Substitutions in a minibinder against a DUF4274 domain-containing protein

The target was a DUF4274 domain-containing protein from Alphaproteobacteria.

Target sequence: MEEDYQKLRGGWADGDREREHALHLLFLAWMHWADPSSVTGMTDDPEAAELWNAIFDHFGGEESADTEFLYVAAIMATVTPWGFGGEEKYWVAAAERMETRAVCLDPGGFAPGTFEGRGDYGEYFAHQSRRRAEALSNEKGGA

Starting binder sequence: SNVHKRGRVNVNKDGILSAEAELDGDTLTVTVTTDEDDFLYLYVRIFDEDGNVVFQGFIKASPVDGEIVLTFEVENPVRVTMRVDLLEIEIVLR

This is the structural model for those sequences.
Amino acid sequence: MEEDYQKLRGGWADGDREREHALHLLFLAWMHWADPSSVTGMTDDPEAAELWNAIFDHFGGEESADTEFLYVAAIMATVTPWGFGGEEKYWVAAAERMETRAVCLDPGGFAPGTFEGRGDYGEYFAHQSRRRAEALSNEKGGA
Amino acid sequence: SNVHKRGRVNVNKDGILSAEAELDGDTLTVTVTTDEDDFLYLYVRIFDEDGNVVFQGFIKASPVDGEIVLTFEVENPVRVTMRVDLLEIEIVLR
């Protein structure tokens, strides 16, 4: 994670705005400020929250038409709403809005394999997608 | 003197059956019982009696015989929280 983070951060600083790189950097910036370095091997980066917000704004924030971006941003805000450099209650509400918008844009959700072969980013969100779908199915079926 | 504290919660949701924490001296052992066959990402926070976070981070772990066992060297833990996807788990040590 750390090597990929530093590479993508350097690219971003040099003007790289390729979508796949930006999605991965968003995730890695999140892991940086959400996770102290002792567990992930990532270094502490006090600018990671600012970087996350810059990438979030680059995608258009909550008003984005990018369904995948909205989906992954909503999950990150749901898991650690206290860590985005603002009020926790704002990000809890923002996560709900982005989730609602992503479902409206793509009610069927993502096809199997959407996140395959996409490094640590893909592994995390493939896992989250499976478990989130299971959780929602159980909630509707079992209450 | 030796400090021995423990806590346990039945979960029975999203593939997590139960979670428990046992403090023995300075060693905190957290055990998650799960039917997940692959791996889980757990975002763990450990709080001391003053409410300070003494550990936080993502842990990727695969169960062995239905259990994920995590060990921490932390001072005065009284509460452990874990986020597993959308599920929040809380263990209070007593």

All structures and outcomes described here were computed predictions, not laboratory measurements.

1. D85T replaced a binder loop aspartate that hydrogen-bonded to target Q128 and formed a salt bridge with target R131. Affinity was expected to stay about the same, and the starting sequence remained the working design. Threonine hydrogen-bonded to both residues, suggesting that a short, neutral polar group could stand in for the charge.

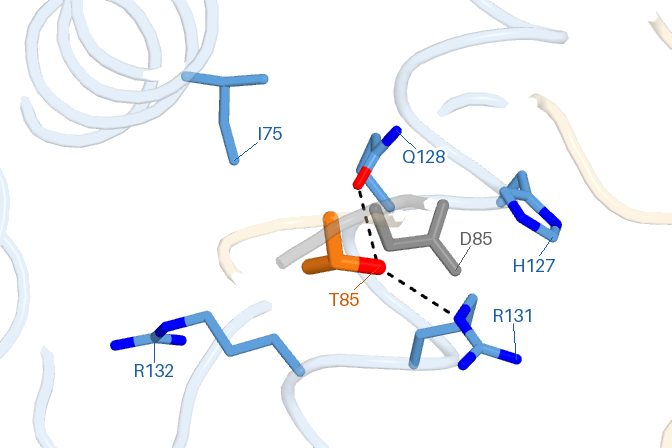
D85T, with the old side chain in gray, the new one in orange and target I75, H127, Q128, R131 and R132 in blue. These views use one predicted model apiece and draw its polar contacts as dashes; the discussion ignores those that don't recur across predictions.

2. R83Y, on binder strand 7, replaced an arginine that hydrogen-bonded to the backbone of target T78. The variant was expected to be a far stronger binder and became the working design. Tyrosine kept that bond and also packed against target T78 and V79, so the gain probably came from burying more nonpolar surface.

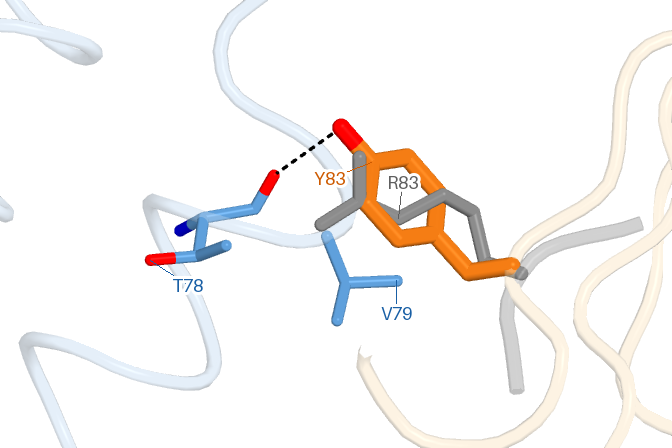
R83Y beside target T78 and V79.

3. F39Q changed a binder loop phenylalanine that rested against target H127. The substitution was expected to reduce affinity and was dropped. Glutamine only grazed H127, and binder K60 lost its salt bridge to target E123. An aromatic ring probably covered the histidine better than a flexible amide could.

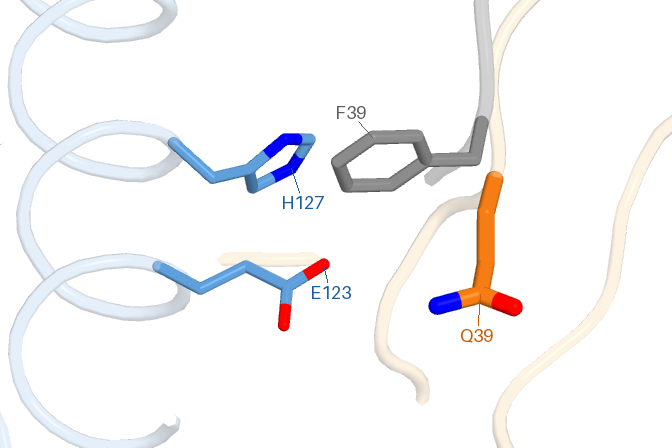
F39Q with target E123 and H127.

4. L86Q altered a binder loop leucine lying against target I75 and Q128. A weaker binder was expected, so leucine stayed. Glutamine still touched I75 and added a hydrogen bond to Q128, which may not have repaid the cost of stripping water from its amide.

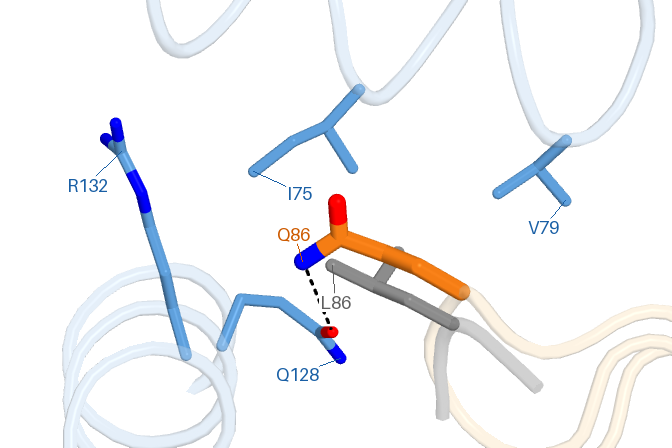
L86Q among target I75, V79, Q128 and R132.

5. On binder strand 5, Q56E replaced a glutamine in contact with target P36. This step was expected to reduce affinity and was not kept. Glutamate hydrogen-bonded to target W82, but binder Y43 lost its bond to the backbone of target A34. The added charge may have unsettled neighboring contacts.

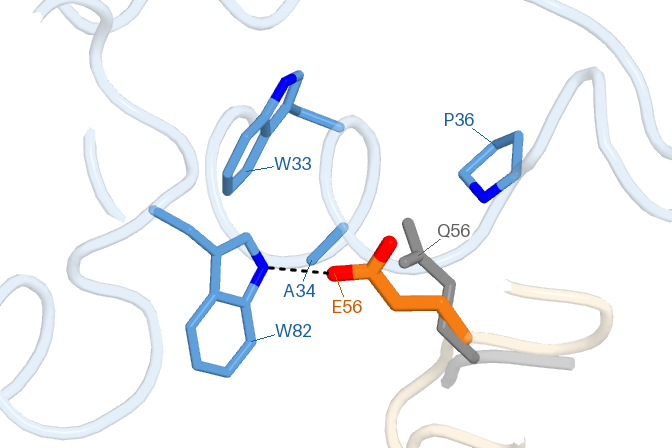
Q56E with target W33, A34, P36 and W82.

6. R45L, on binder strand 4, removed an arginine that lay against target W82. The result was expected to be a much weaker binder and was discarded. Leucine still touched W82, but binder Y43 lost its contacts with target A34, and binder Q56 left target P36. Arginine's length or charge may have helped seat this part of the interface.

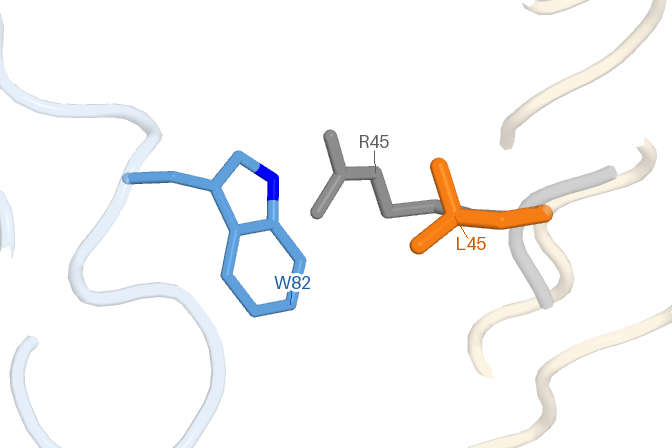
R45L next to target W82.

7. D85E lengthened the binder loop aspartate, which now hydrogen-bonded to target H127 and Q128 and paired with target R131. Reduced affinity was expected, and aspartate was retained. Glutamate kept the Q128 bond but lost the H127 bond and the salt bridge, probably because the extra methylene carried the carboxylate out of position.

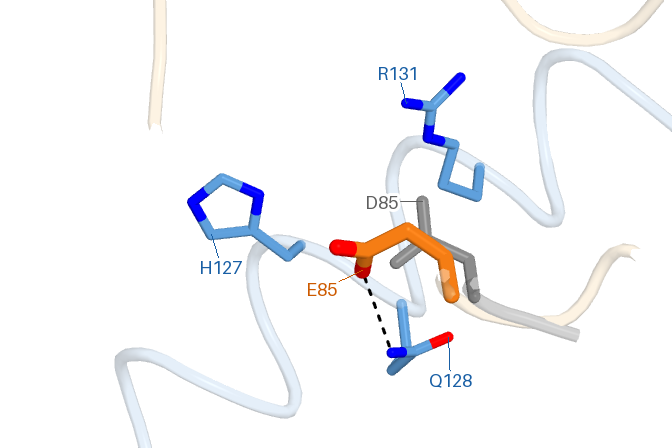
D85E with target H127, Q128 and R131.

8. Y43H replaced a tyrosine on binder strand 4 that hydrogen-bonded to the target's A34 backbone and touched its A34, V79, T80 and W82. The substitution was expected to enhance affinity and entered the working design. Histidine packed against target W30 and V79 and hydrogen-bonded to target Y124. Binder R45 gained a salt bridge to target E88, and binder Q56 a hydrogen bond to target W82. The smaller ring may have allowed a better overall fit, although binder Y83 lost its bond to target T78.

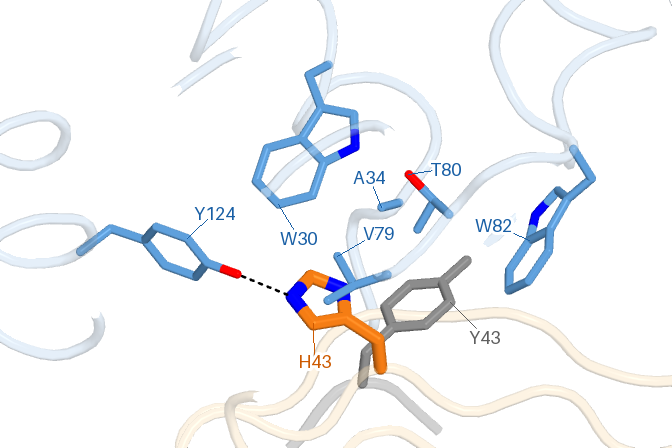
Y43H among target W30, A34, V79, T80, W82 and Y124.

9. D14K reversed the charge of a binder loop residue that touched target A135 and made a backbone hydrogen bond to target R131. The variant was expected to be a weaker binder and was set aside. The contacts were unchanged and did not explain this, though repulsion between lysine and R131 was a possible cause.

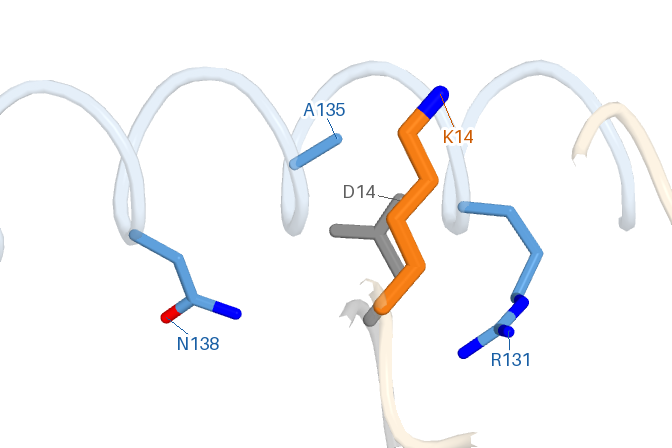
D14K near target R131, A135 and N138.

10. D85L placed a hydrophobic side chain in the binder loop where aspartate bonded to target H127, Q128 and R131. It was expected to reduce affinity sharply and was rejected. Leucine leaned on H127 and R131 without any hydrogen bond or salt bridge. Taken with threonine and glutamate, this suggested that the position needed polar bonds to both Q128 and R131.

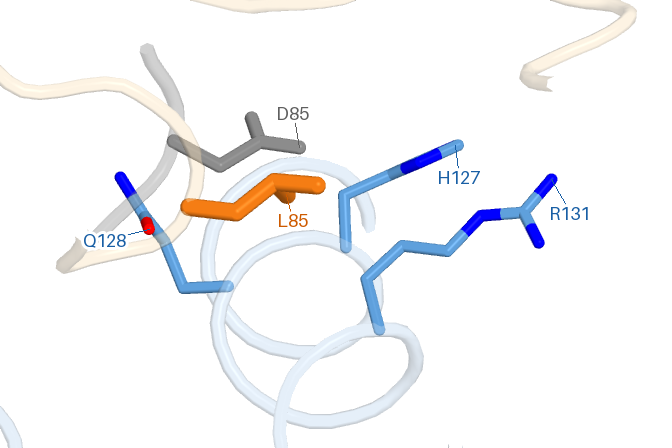
D85L with target H127, Q128 and R131.

11. Q56G removed the side chain on binder strand 5 that now hydrogen-bonded to target W82. Little change in affinity was expected, and the working design kept glutamine. Glycine merely brushed target A34, D35 and P36, while binder F55 shifted from target V39 to P36. The W82 bond therefore seemed dispensable.

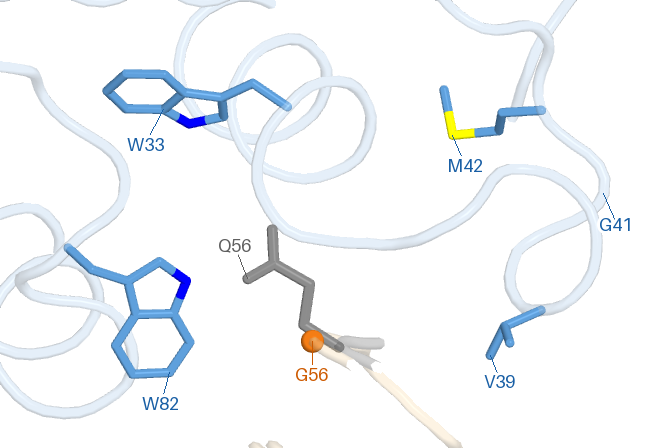
Q56G with target W33, V39, G41, M42 and W82.

12. Also on binder strand 5, F58I replaced a phenylalanine that contacted target M31 and Y124. A stronger binder was expected, and the substitution was carried forward. Isoleucine settled against target W30, M31 and A34, where its compact, branched shape probably fitted the hydrophobic helix surface better than a flat ring.

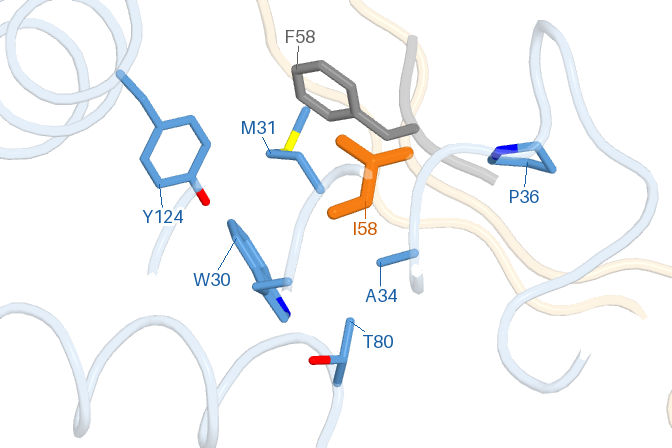
F58I among target W30, M31, A34, P36, T80 and Y124.

13. L86G stripped the side chain from the binder loop leucine, then lying against target Q128 and R132. This was expected to reduce affinity greatly, so leucine remained. Glycine made no lasting target contact, neighboring binder D85 lost packing against target H127 and Q128, and binder R45 lost its salt bridge. Leucine probably supplied nonpolar bulk while also steadying the loop.

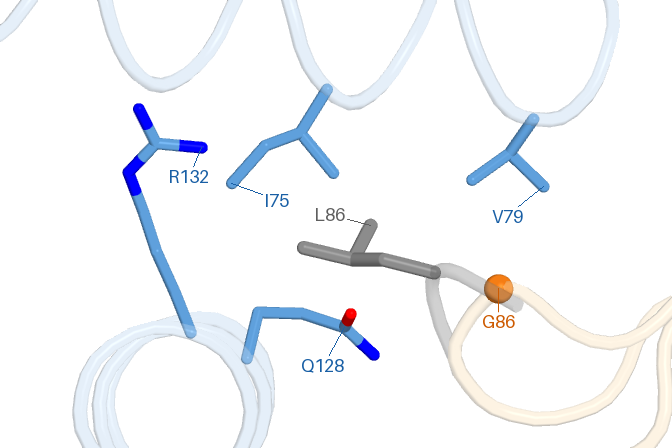
L86G with target I75, V79, Q128 and R132.

14. Y41M, on binder strand 4, exchanged a tyrosine that lay across target Y124 and H127. The variant was expected to be a weaker binder and was not adopted. Methionine reached only Y124, suggesting that a broad aromatic ring was better at spanning the two residues.

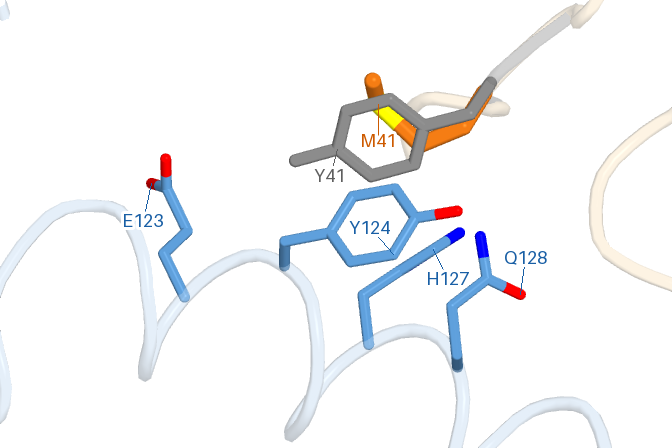
Y41M with target E123, Y124, H127 and Q128.

15. L40E replaced a leucine on the same binder strand that had only marginal contact with target H127 and R131. The step was expected to reduce affinity, leaving the working design unchanged. Glutamate formed a salt bridge with R131, but that arginine lost its hydrogen bond to the backbone of binder D14 and its packing with binder E36. The new pairing may have competed with existing ones.

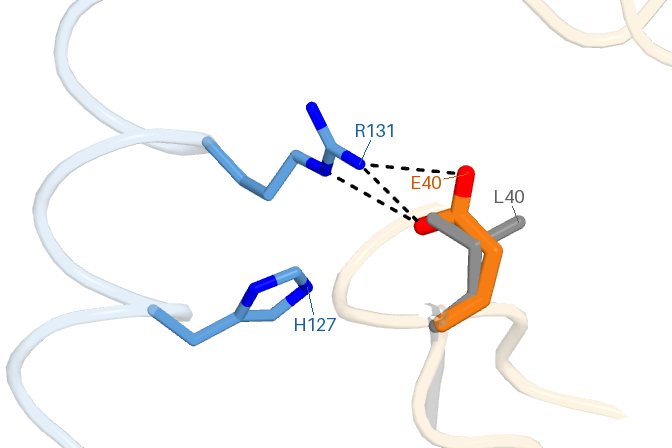
L40E beside target H127 and R131.

16. D14L changed the binder loop aspartate that touched target A135 and bonded through its backbone to target R131. Comparable affinity was expected, and aspartate stayed. Leucine preserved both contacts and also touched target E134. Since the hydrogen bond used the backbone, the negative charge seemed unnecessary, although lysine's positive charge had fared worse.

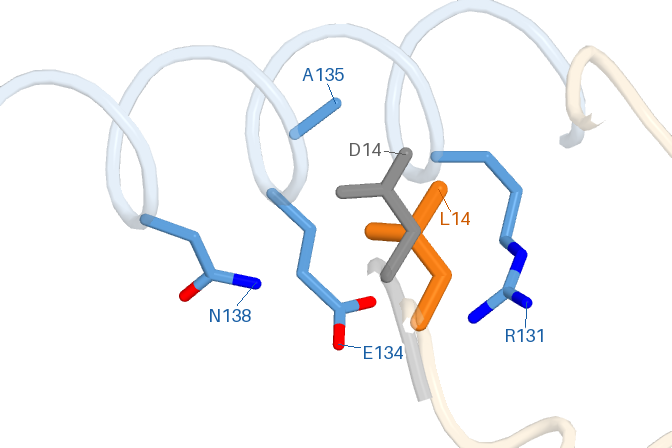
D14L near target R131, E134, A135 and N138.

17. Q56Y put a larger residue in place of the binder strand 5 glutamine, which touched target M42 and hydrogen-bonded to target W82. The variant was expected to be neither a stronger nor a weaker binder and was not retained. Tyrosine packed against target W33, M42 and T43 and hydrogen-bonded to the T43 backbone. As with glycine, the result suggested that contacts from this position contributed little.

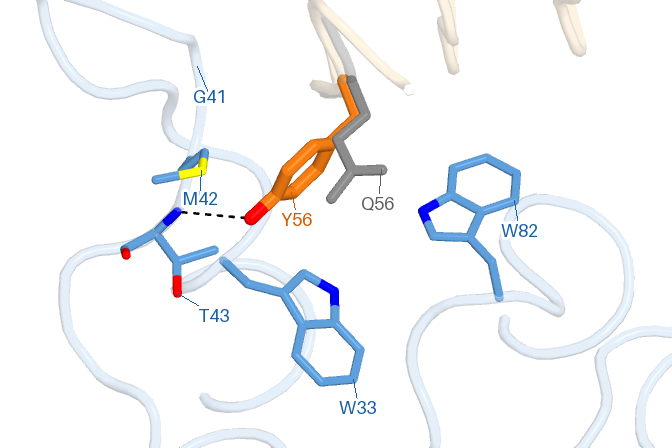
Q56Y with target W33, G41, M42, T43 and W82.

The best design carried R83Y+Y43H+F58I. It was expected to be a far stronger binder than the starting design, and its interface was predicted with confidence.

Final binder sequence: SNVHKRGRVNVNKDGILSAEAELDGDTLTVTVTTDEDDFLYLHVRIFDEDGNVVFQGIIKASPVDGEIVLTFEVENPVRVTMYVDLLEIEIVLR

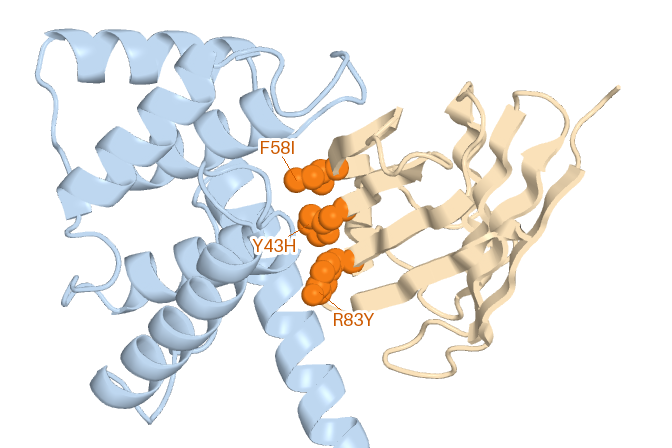
The final complex, with the target in pale blue, the binder in pale orange and the side chains of R83Y+Y43H+F58I as orange spheres.

The predictions favored a binder that covered the target's hydrophobic surface with well-fitted side chains: tyrosine at 83 against target T78 and V79, histidine at 43 against target W30, V79 and Y124, and isoleucine at 58 against target W30, M31 and A34. They also favored keeping aromatic rings at binder 39 and 41 beside target H127, and arginine at 45 beside target W82 and E88. In the binder loop facing target Q128, R131 and R132, they preferred a short polar residue, aspartate or threonine, at 85 and leucine at 86.

The substitutions most to avoid in the binder were R45L, D85L and L86G. Binder positions 14 and 56 were more tolerant, but lysine at 14 and glutamate at 56 reduced predicted affinity, as did glutamate at 40 or 85 and glutamine at 86. A new hydrogen bond or salt bridge was not enough by itself to earn a better prediction.